Side-chain substitutions in a minibinder against an archaeal CBS domain protein

The target was a CBS domain-containing protein from Archaea. Its site comprised mainly helical segments, largely nonpolar, with polar and charged residues among and beside them. All structures and binding outcomes described here were predicted by computation, and none came from an assay.

Target sequence: MRNMVPTRTKKRSAASKSATNDVRRITCGLVMSKAHAVADSASVFDIVHAITEHDWDHIFIVDVDGVPMGRIHAVDVLKIIARKSVNRNVAWMHATPATQLIFMPPLSVRASTPLLKAGALMLVHDLNQLPVVDTDGVLLGVVSHSTMSRHLPRFLL

Starting binder, 85 residues: QDFFDFDDEDFQENLESKLAFAALDALMFYKKNPSENADSELQELAEKFEEILKNYVDGDGDSEFSEEDMEVFREFYEAFLESQQ

Backbone model:
């Protein structure tokens, strides 16, 4: 399985379908979804507001250059707010930087990374999604388990 | 077959890539939905599959799956599909 197969890319009308019939050629850049992000100056309140206003299940924090510093999942924010041992109210949420909710930088992939490899990375690292970044590390989008499942029928059926 | 201008090696490699993709998607689903009564054969295949993937992501970029790896993917995928009936 070592060769890319150029004969499938010659003048066929499948150009309008892109590389959907060859899973080796599906890259993260071709299929990524829009990423949701806030600046590193955001407060915990800004995170809660964005997630609840838009029904997002996650949000990235990016630095001034657009490089992801971390990802915050909605359920984790809710757990922190609901913590019974600490009184965390609206004033606390406004005063607390969102960056305090992240504890490790996200593993990322590039737009040229094969989707299959991104899926393997998600599985090996027990992650539901990966940020897609450019060569400077700037956030471009996101790939997830649903990205994998969305394209599966086109290749099997 | 004017619509599909493939040679046999190209076609075989594409089918193997589709199998790897489908099996990986199934393994992702399997791990997110653990069963208390998981079939021990399915679990053993899932563990072999995960080890192959660990080597794949840890290796150099142009890694290819061996025939043995592809057999694990196929066996897992078939066992997984039967478990979903």
């Amino acid at each position: 399985m070592r060769n890319m197969v150029p004969t499938r890319t010659k003048k066929r009308s499948a150009a309008s379908k892109s590389a959907t019939n060859d899973v080796r050629r599906i890259t993260c850049g071709l299929v990524m979804s829009k990423a949701h992000a806030v600046a590193d100056s955001a407060s915990v309140f800004d995170i809660v507001h964005a997630i609840t206003e838009h029904d997002w299940d996650h949000i990235f924090i990016v630095d001034v250059d657009g490089v992801p510093m971390g990802r915050i999942h909605a359920v984790d924010v809710l757990k922190i707010i609901a913590r019974k041992s600490v009184n965390r109210n609206v004033a606390w949420m406004h005063a607390t930087p969102a960056t305090q909710l992240i504890f490790m930088p996200p593993l990322s992939v590039r737009a040229s990374t094969p989707l299959l490899k991104a899926g393997a990375l998600m599985l090996v690292h027990d992650l539901n999604q990966l940020p897609v970044v450019d060569t400077d590390g700037v956030l471009l989008g996101v790939v997830s388990h649903s990205t994998m499942s969305r394209h599966l029928p086109r290749f099997l059926l | 077959q004017d619509f599909f201008d493939f040679d046999d090696e190209d076609f075989q490699e594409n089918l193997e890539s589709k199998l790897a993709f489908a099996a990986l998607d199934a393994l992702m689903f399997y791990k997110k939905n653990p069963s208390e009564n998981a079939d021990s054969e399915l679990q053993e295949l899932a563990e072999k599959f995960e080890e192959i993937l660990k080597n794949y992501v840890d290796g150099d970029g142009d890694s290819e799956f061996s025939e043995e790896d592809m057999e694990v993917f196929r066996e897992f995928y078939e066992a997984f599909l039967e478990s979903q009936q």

The binder met the site with its first two helices. Each step altered the parent sequence, meaning the best design up to that point, and substitutions were carried forward only where stated.

1. Tyrosine in place of Leu27, in the first helix, ranked far worse. Both side chains lay against target Leu123, but with tyrosine the binder shifted and its Lys31 lost contact with that leucine. The larger, more polar ring probably fitted poorly there.

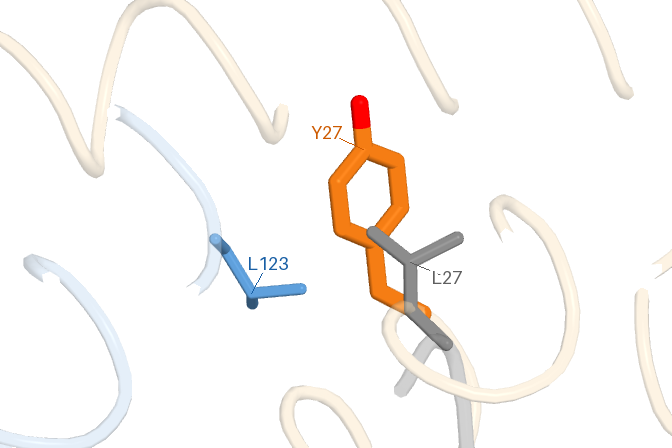
Tyrosine in place of Leu27 beside target Leu123, with the old side chain gray, the new one orange and the target blue. Each close-up shows one of several predicted models, with close polar atoms joined by dashes; the text counts only contacts that most of the models share.

2. Alanine in place of Val57, in the second helix, weakened predicted binding. Valine had touched target Ala120, Leu121 and Val124, whereas alanine fell short of Val124. The binder moved and found other contacts, which apparently did not make up for the lost nonpolar surface.

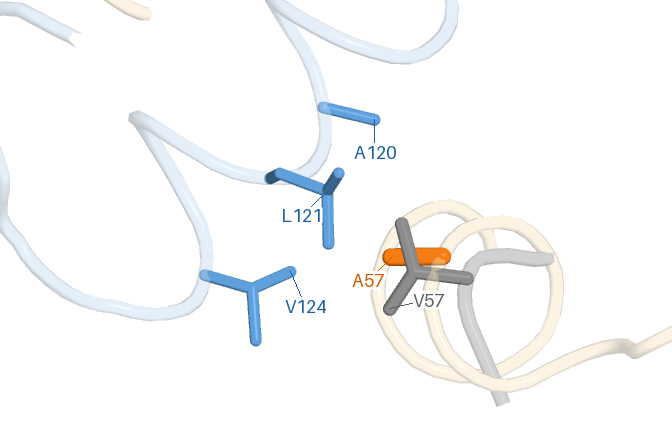
Alanine in place of Val57, with target Ala120, Leu121 and Val124.

3. Tyrosine in place of Asn14 (first helix), with glutamine in place of Glu50 (second helix), ranked worse. Where asparagine had only grazed the target, tyrosine met target Val23 and hydrogen-bonded to the backbone of Leu157. However, glutamine largely withdrew from target Leu123 and the binder shifted. Either substitution could have been responsible.

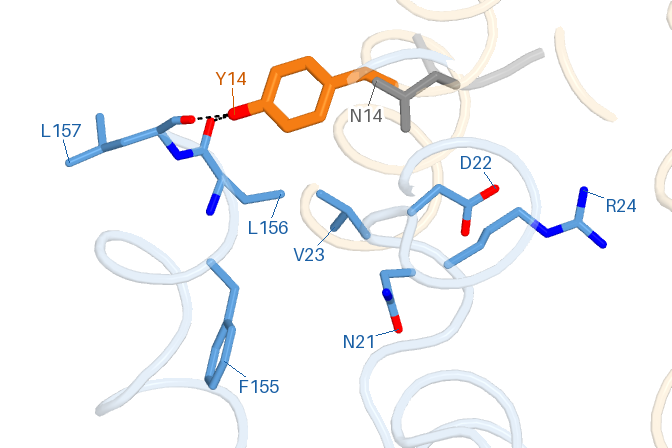
Tyrosine in place of Asn14, with target residues including Asp22, Val23 and Leu157.

4. With tyrosine in place of Ser17, in the first helix, the design was predicted to bind more tightly and became the parent sequence. Serine had scarcely reached target Val23 and Arg24, while tyrosine rested against both and against Leu116, suggesting that the ring filled unused space. In the adjusted pose, binder Lys32 also hydrogen-bonded to target Asn128.

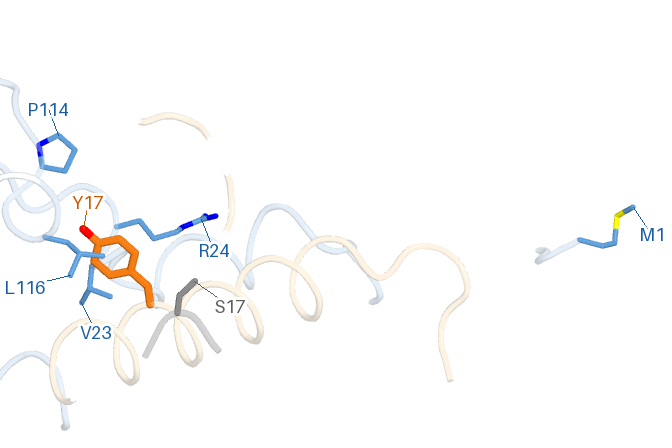
Tyrosine in place of Ser17, with target residues including Val23, Arg24 and Leu116.

5. Lysine in place of Leu53, in the second helix, ranked far worse. Leucine had covered target Ala120 and Leu123. The variant could not be placed reliably, so its contacts were unknown, but the cost of burying a charge against nonpolar residues was a plausible cause.

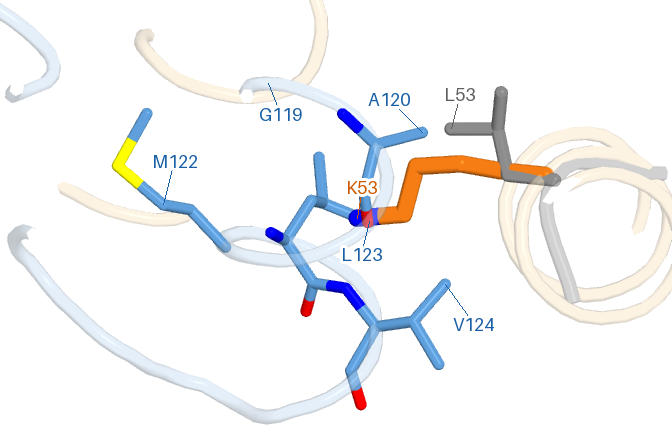
Lysine in place of Leu53, overlaid on the earlier pose, with target residues including Ala120 and Leu123.

6. Valine in place of Tyr17, together with alanine in place of Phe21, made predicted binding much weaker. Phe21, in the first helix, had nestled among target Leu115, Leu116, Met148, Leu152 and Phe155, of which alanine retained only Leu152. Valine also gave up target Leu116, and the binder shifted. The smaller side chains probably left this hydrophobic patch underfilled, although their effects were not separated.

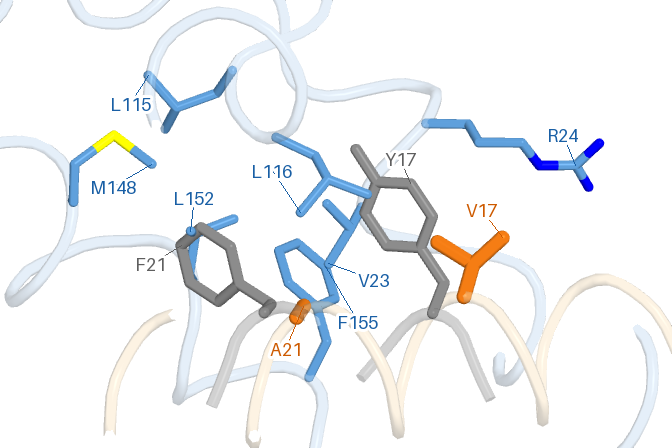
Valine in place of Tyr17 and alanine in place of Phe21, with target residues including Leu116, Met148 and Leu152.

7. Asparagine in place of Lys18 (first helix) and leucine in place of Glu50 ranked better, and both entered the parent sequence. Asparagine stayed against target Phe155 and gained Pro153, but lacked lysine's contact with Val23 and its hydrogen bond to the Phe155 backbone. Leucine kept target Leu123 and added Val124. A nonpolar side chain may have suited that surface better than a carboxylate, though neither substitution was tried alone.

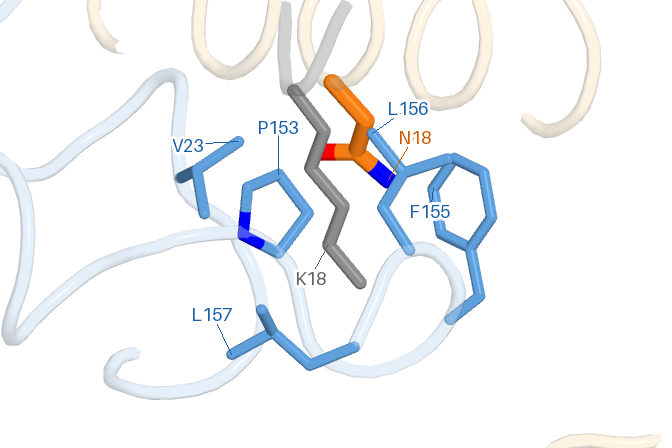
Asparagine in place of Lys18, with target residues including Val23, Pro153 and Phe155.

8. Arginine in place of Leu24 (first helix), with alanine in place of Gly61 (a loop), was expected to hurt binding greatly. Arginine hydrogen-bonded to target His145 but abandoned leucine's contacts with Leu116, Gly119 and Ala120. The binder moved, and its Asp10 and Glu13 lost their salt bridges to target Arg24. Since alanine only brushed target Lys117, the charge within the nonpolar interface seemed the likelier cause.

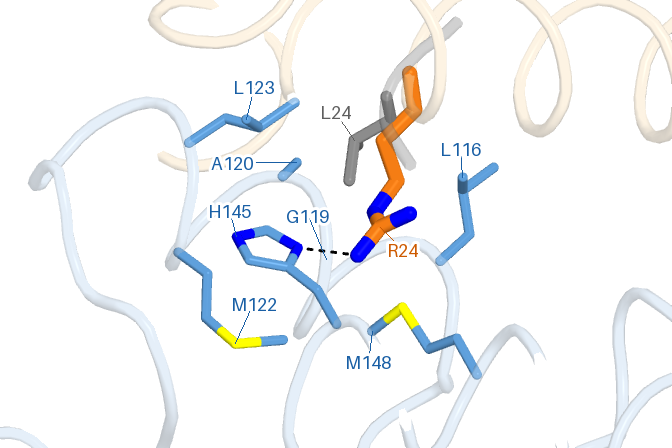
Arginine in place of Leu24, with target residues including Leu116, Leu123 and His145.

9. Tyrosine in place of Leu27, now tried on the updated parent sequence, again ranked far worse. The ring still touched target Leu123, but binder Leu50 lost that residue and binder Met28 lost target Met122. As in the first step, tyrosine appeared to disturb its neighbours.

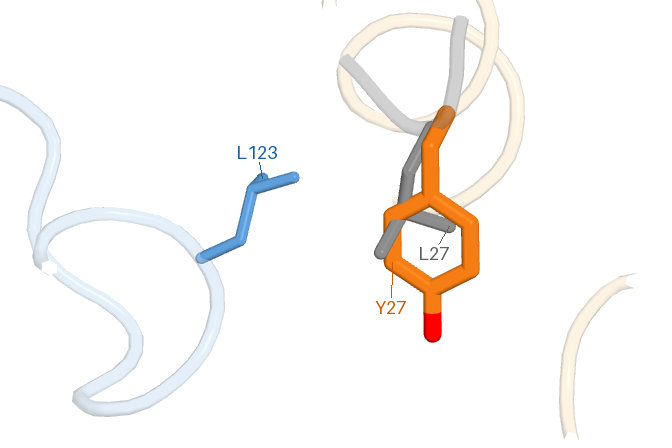
Tyrosine in place of Leu27, next to target Leu123.

10. Predicted binding was stronger with arginine in place of Leu15 and isoleucine in place of Leu24, and both first-helix substitutions were kept. Arginine had no lasting contact, whereas Leu15 had touched target Phe155. Isoleucine exchanged target Ala120 for Met148. At target Arg24, a hydrogen bond from binder Asn14 appeared and the salt bridge from binder Asp10 disappeared. Isoleucine's branching may have fitted better, but these mixed changes did not single out a cause.

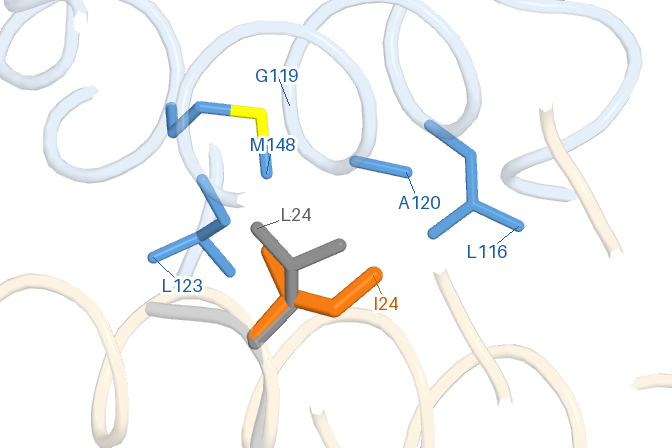
Isoleucine in place of Leu24, with target Leu116, Gly119, Ala120, Leu123 and Met148.

11. Glutamate in place of Phe4 left the ranking essentially unchanged and was not retained. Neither side chain at this loop position made a persistent contact with the target.

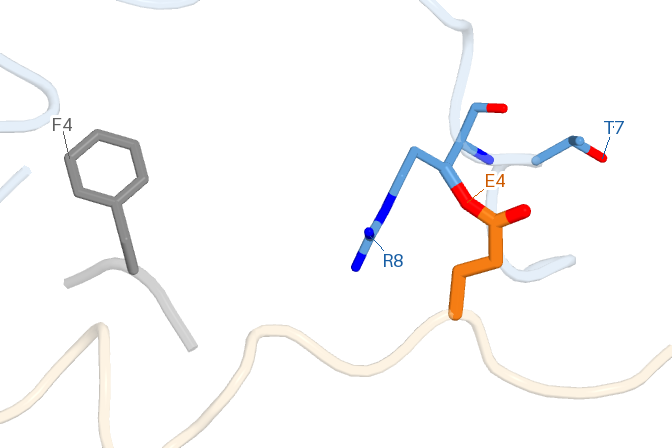
Glutamate in place of Phe4, with target Thr7 and Arg8 and the old binder overlaid on the new pose.

12. A design with valine in place of Asn14 and phenylalanine in place of Met28, both in the first helix, was predicted to bind more weakly. Valine could not supply asparagine's hydrogen bond to target Arg24, and phenylalanine kept methionine's contacts except target Met148. As the binder shifted, its Glu13 traded a salt bridge with target Arg24 for one with target Lys17. Both substitutions may have contributed.

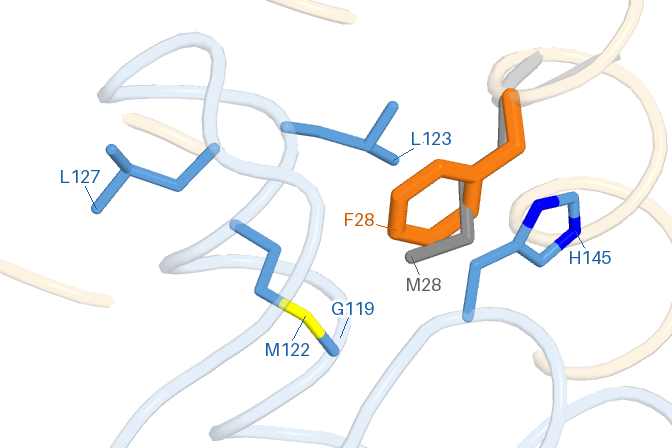
Phenylalanine in place of Met28, with target residues including Met122, Leu123 and His145 and the old binder overlaid on the new pose.

13. Alanine in place of Asn14, with glutamate in place of the loop residue Phe65, ranked worse. Alanine lost the contact with target Asp22 and the hydrogen bond to Arg24, while Phe65 had only skimmed target Leu116. The binder moved, and its Lys31 lost a salt bridge to target Asp126. This was consistent with a useful role for Asn14, without isolating it.

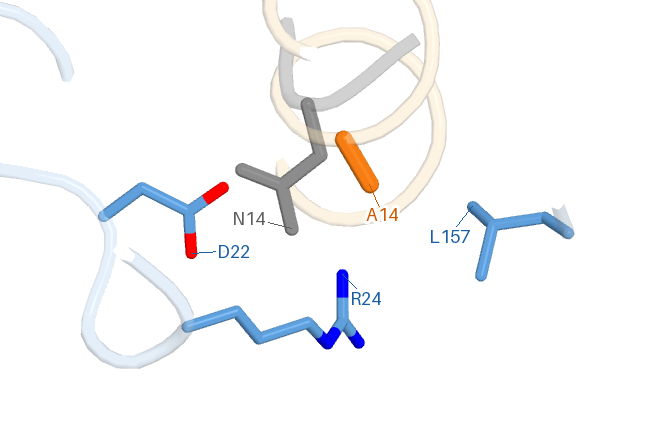
Alanine in place of Asn14, with target Asp22, Arg24 and Leu157 and the old binder overlaid on the new pose.

14. Glutamate in place of Gly59 (a loop) and aspartate in place of Glu67 (third helix) ranked about level with the parent sequence, which stood. The new glutamate hardly reached target Lys117, and position 67 had no stable contact before or after.

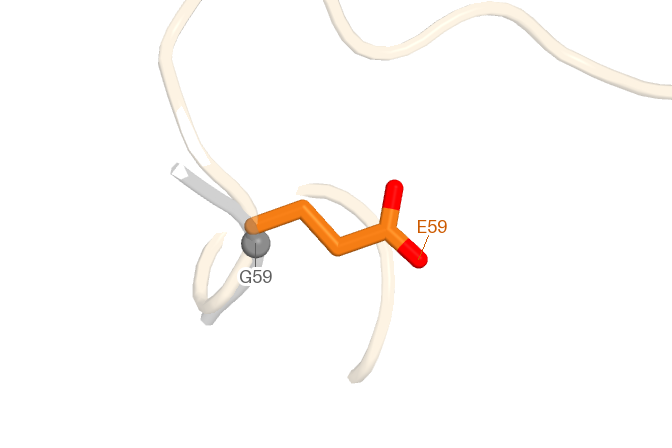
Glutamate in place of Gly59, with the old binder overlaid on the new pose and no target residue near enough to draw.

15. Leucine in place of the loop residue Phe6, with phenylalanine in place of Leu53, gave much weaker predicted binding. Position 6 engaged the target in neither form. Phe53 kept target Ala120, but both it and binder Ile24 lost target Leu123, suggesting that the ring was the wrong shape despite being nonpolar.

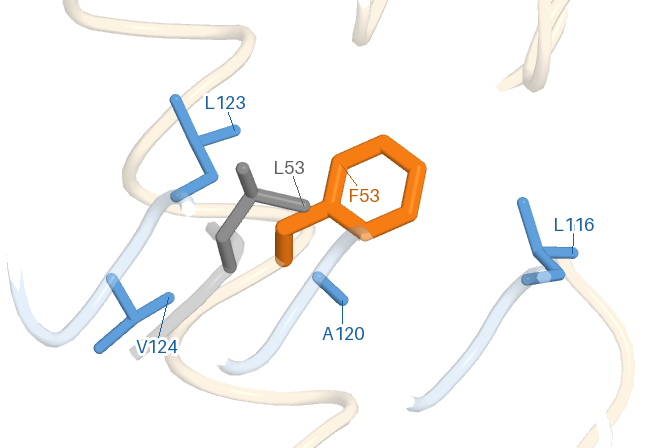
Phenylalanine in place of Leu53, with target Leu116, Ala120, Leu123 and Val124.

16. Methionine in place of Phe21 and phenylalanine in place of Ile24 were together expected to hurt. Of Phe21's broad set of target contacts, methionine preserved only Leu116 and Met148. Phe24 added target Ala120, but the binder shifted and its Asn14 lost target Asp22 and Arg24. A ring one turn along the helix apparently could not stand in for the original.

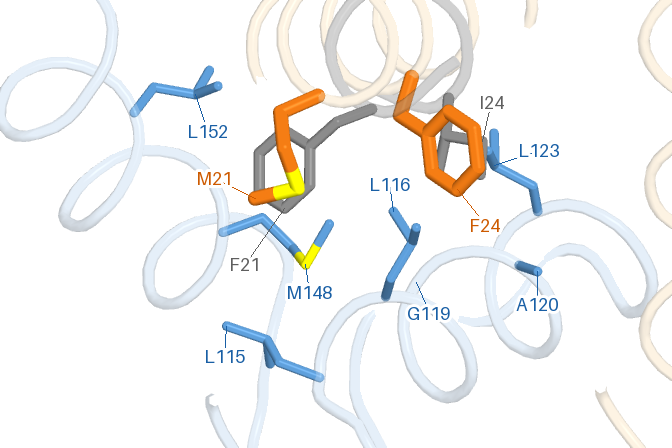
Methionine in place of Phe21 and phenylalanine in place of Ile24, with target residues including Leu116, Ala120 and Met148.

17. Alanine in place of Leu50 ranked worse. The short side chain lost target Leu123 and Val124, and the salt bridge from binder Lys31 to target Asp126 also went. Made alone, this substitution supported the inference that leucine's reach mattered here.

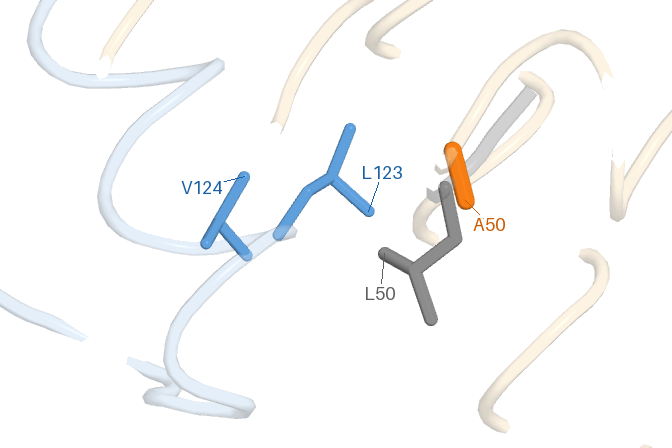
Alanine in place of Leu50, with target Leu123 and Val124.

18. Methionine in place of Phe6 and glutamine in place of Glu64 made little difference to predicted binding and were not kept. Neither loop position held the target before or after. Target Arg24 regained its salt bridge with binder Asp10 and lost its hydrogen bond with binder Asn14, perhaps an even trade.

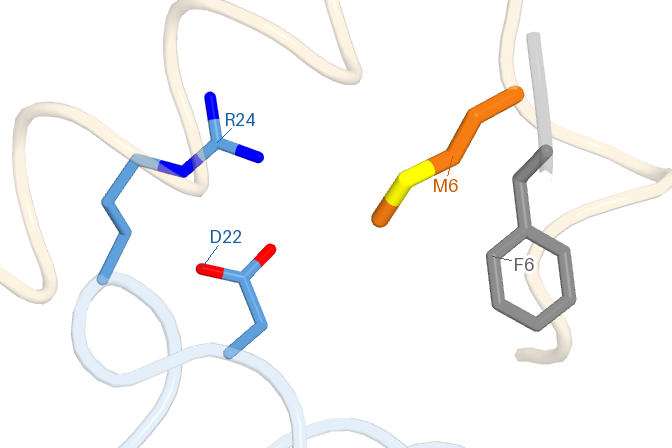
Methionine in place of Phe6, with target Asp22 and Arg24 and the old binder overlaid on the new pose.

The best design was the one reached at step 10, carrying Arg15, Tyr17, Asn18, Ile24 and Leu50. It ranked far better than the starting binder, and its interface was predicted with confidence.

Final sequence: QDFFDFDDEDFQENREYNLAFAAIDALMFYKKNPSENADSELQELAEKFLEILKNYVDGDGDSEFSEEDMEVFREFYEAFLESQQ

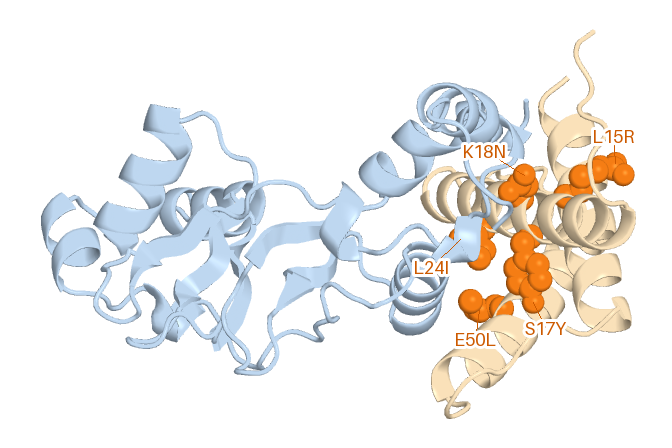
The final complex, with the target pale blue, the binder pale orange and side chains that differ from the start as orange spheres.

Overall, the predictions favored a closely fitted nonpolar face across two binder helices. On the first, they favored tyrosine at 17 against target Arg24 and Leu116, phenylalanine at 21 among target Leu115, Leu116, Met148 and Leu152, and an aliphatic residue such as isoleucine at 24. Leucine at 27 and methionine at 28 extended this face over target Leu123. On the second helix, leucines at 50 and 53 and valine at 57 covered the target surface from Ala120 to Val124.

Polar contacts bordered this face in the final model. Binder Glu13 and Asn14 met target Arg24, binder Asn18 the backbone of target Phe155, binder Asp25 target His145 and Ser149, and binder Lys31 target Asp126.

The predictions disfavored positive charge at binder positions 24 and 53, aromatic rings at 24, 27, 28 and 53, smaller side chains at 17, 21, 50 and 57, and replacement of Asn14, although several of these lessons rested on paired substitutions. Steps confined to positions outside the interface made little predicted difference.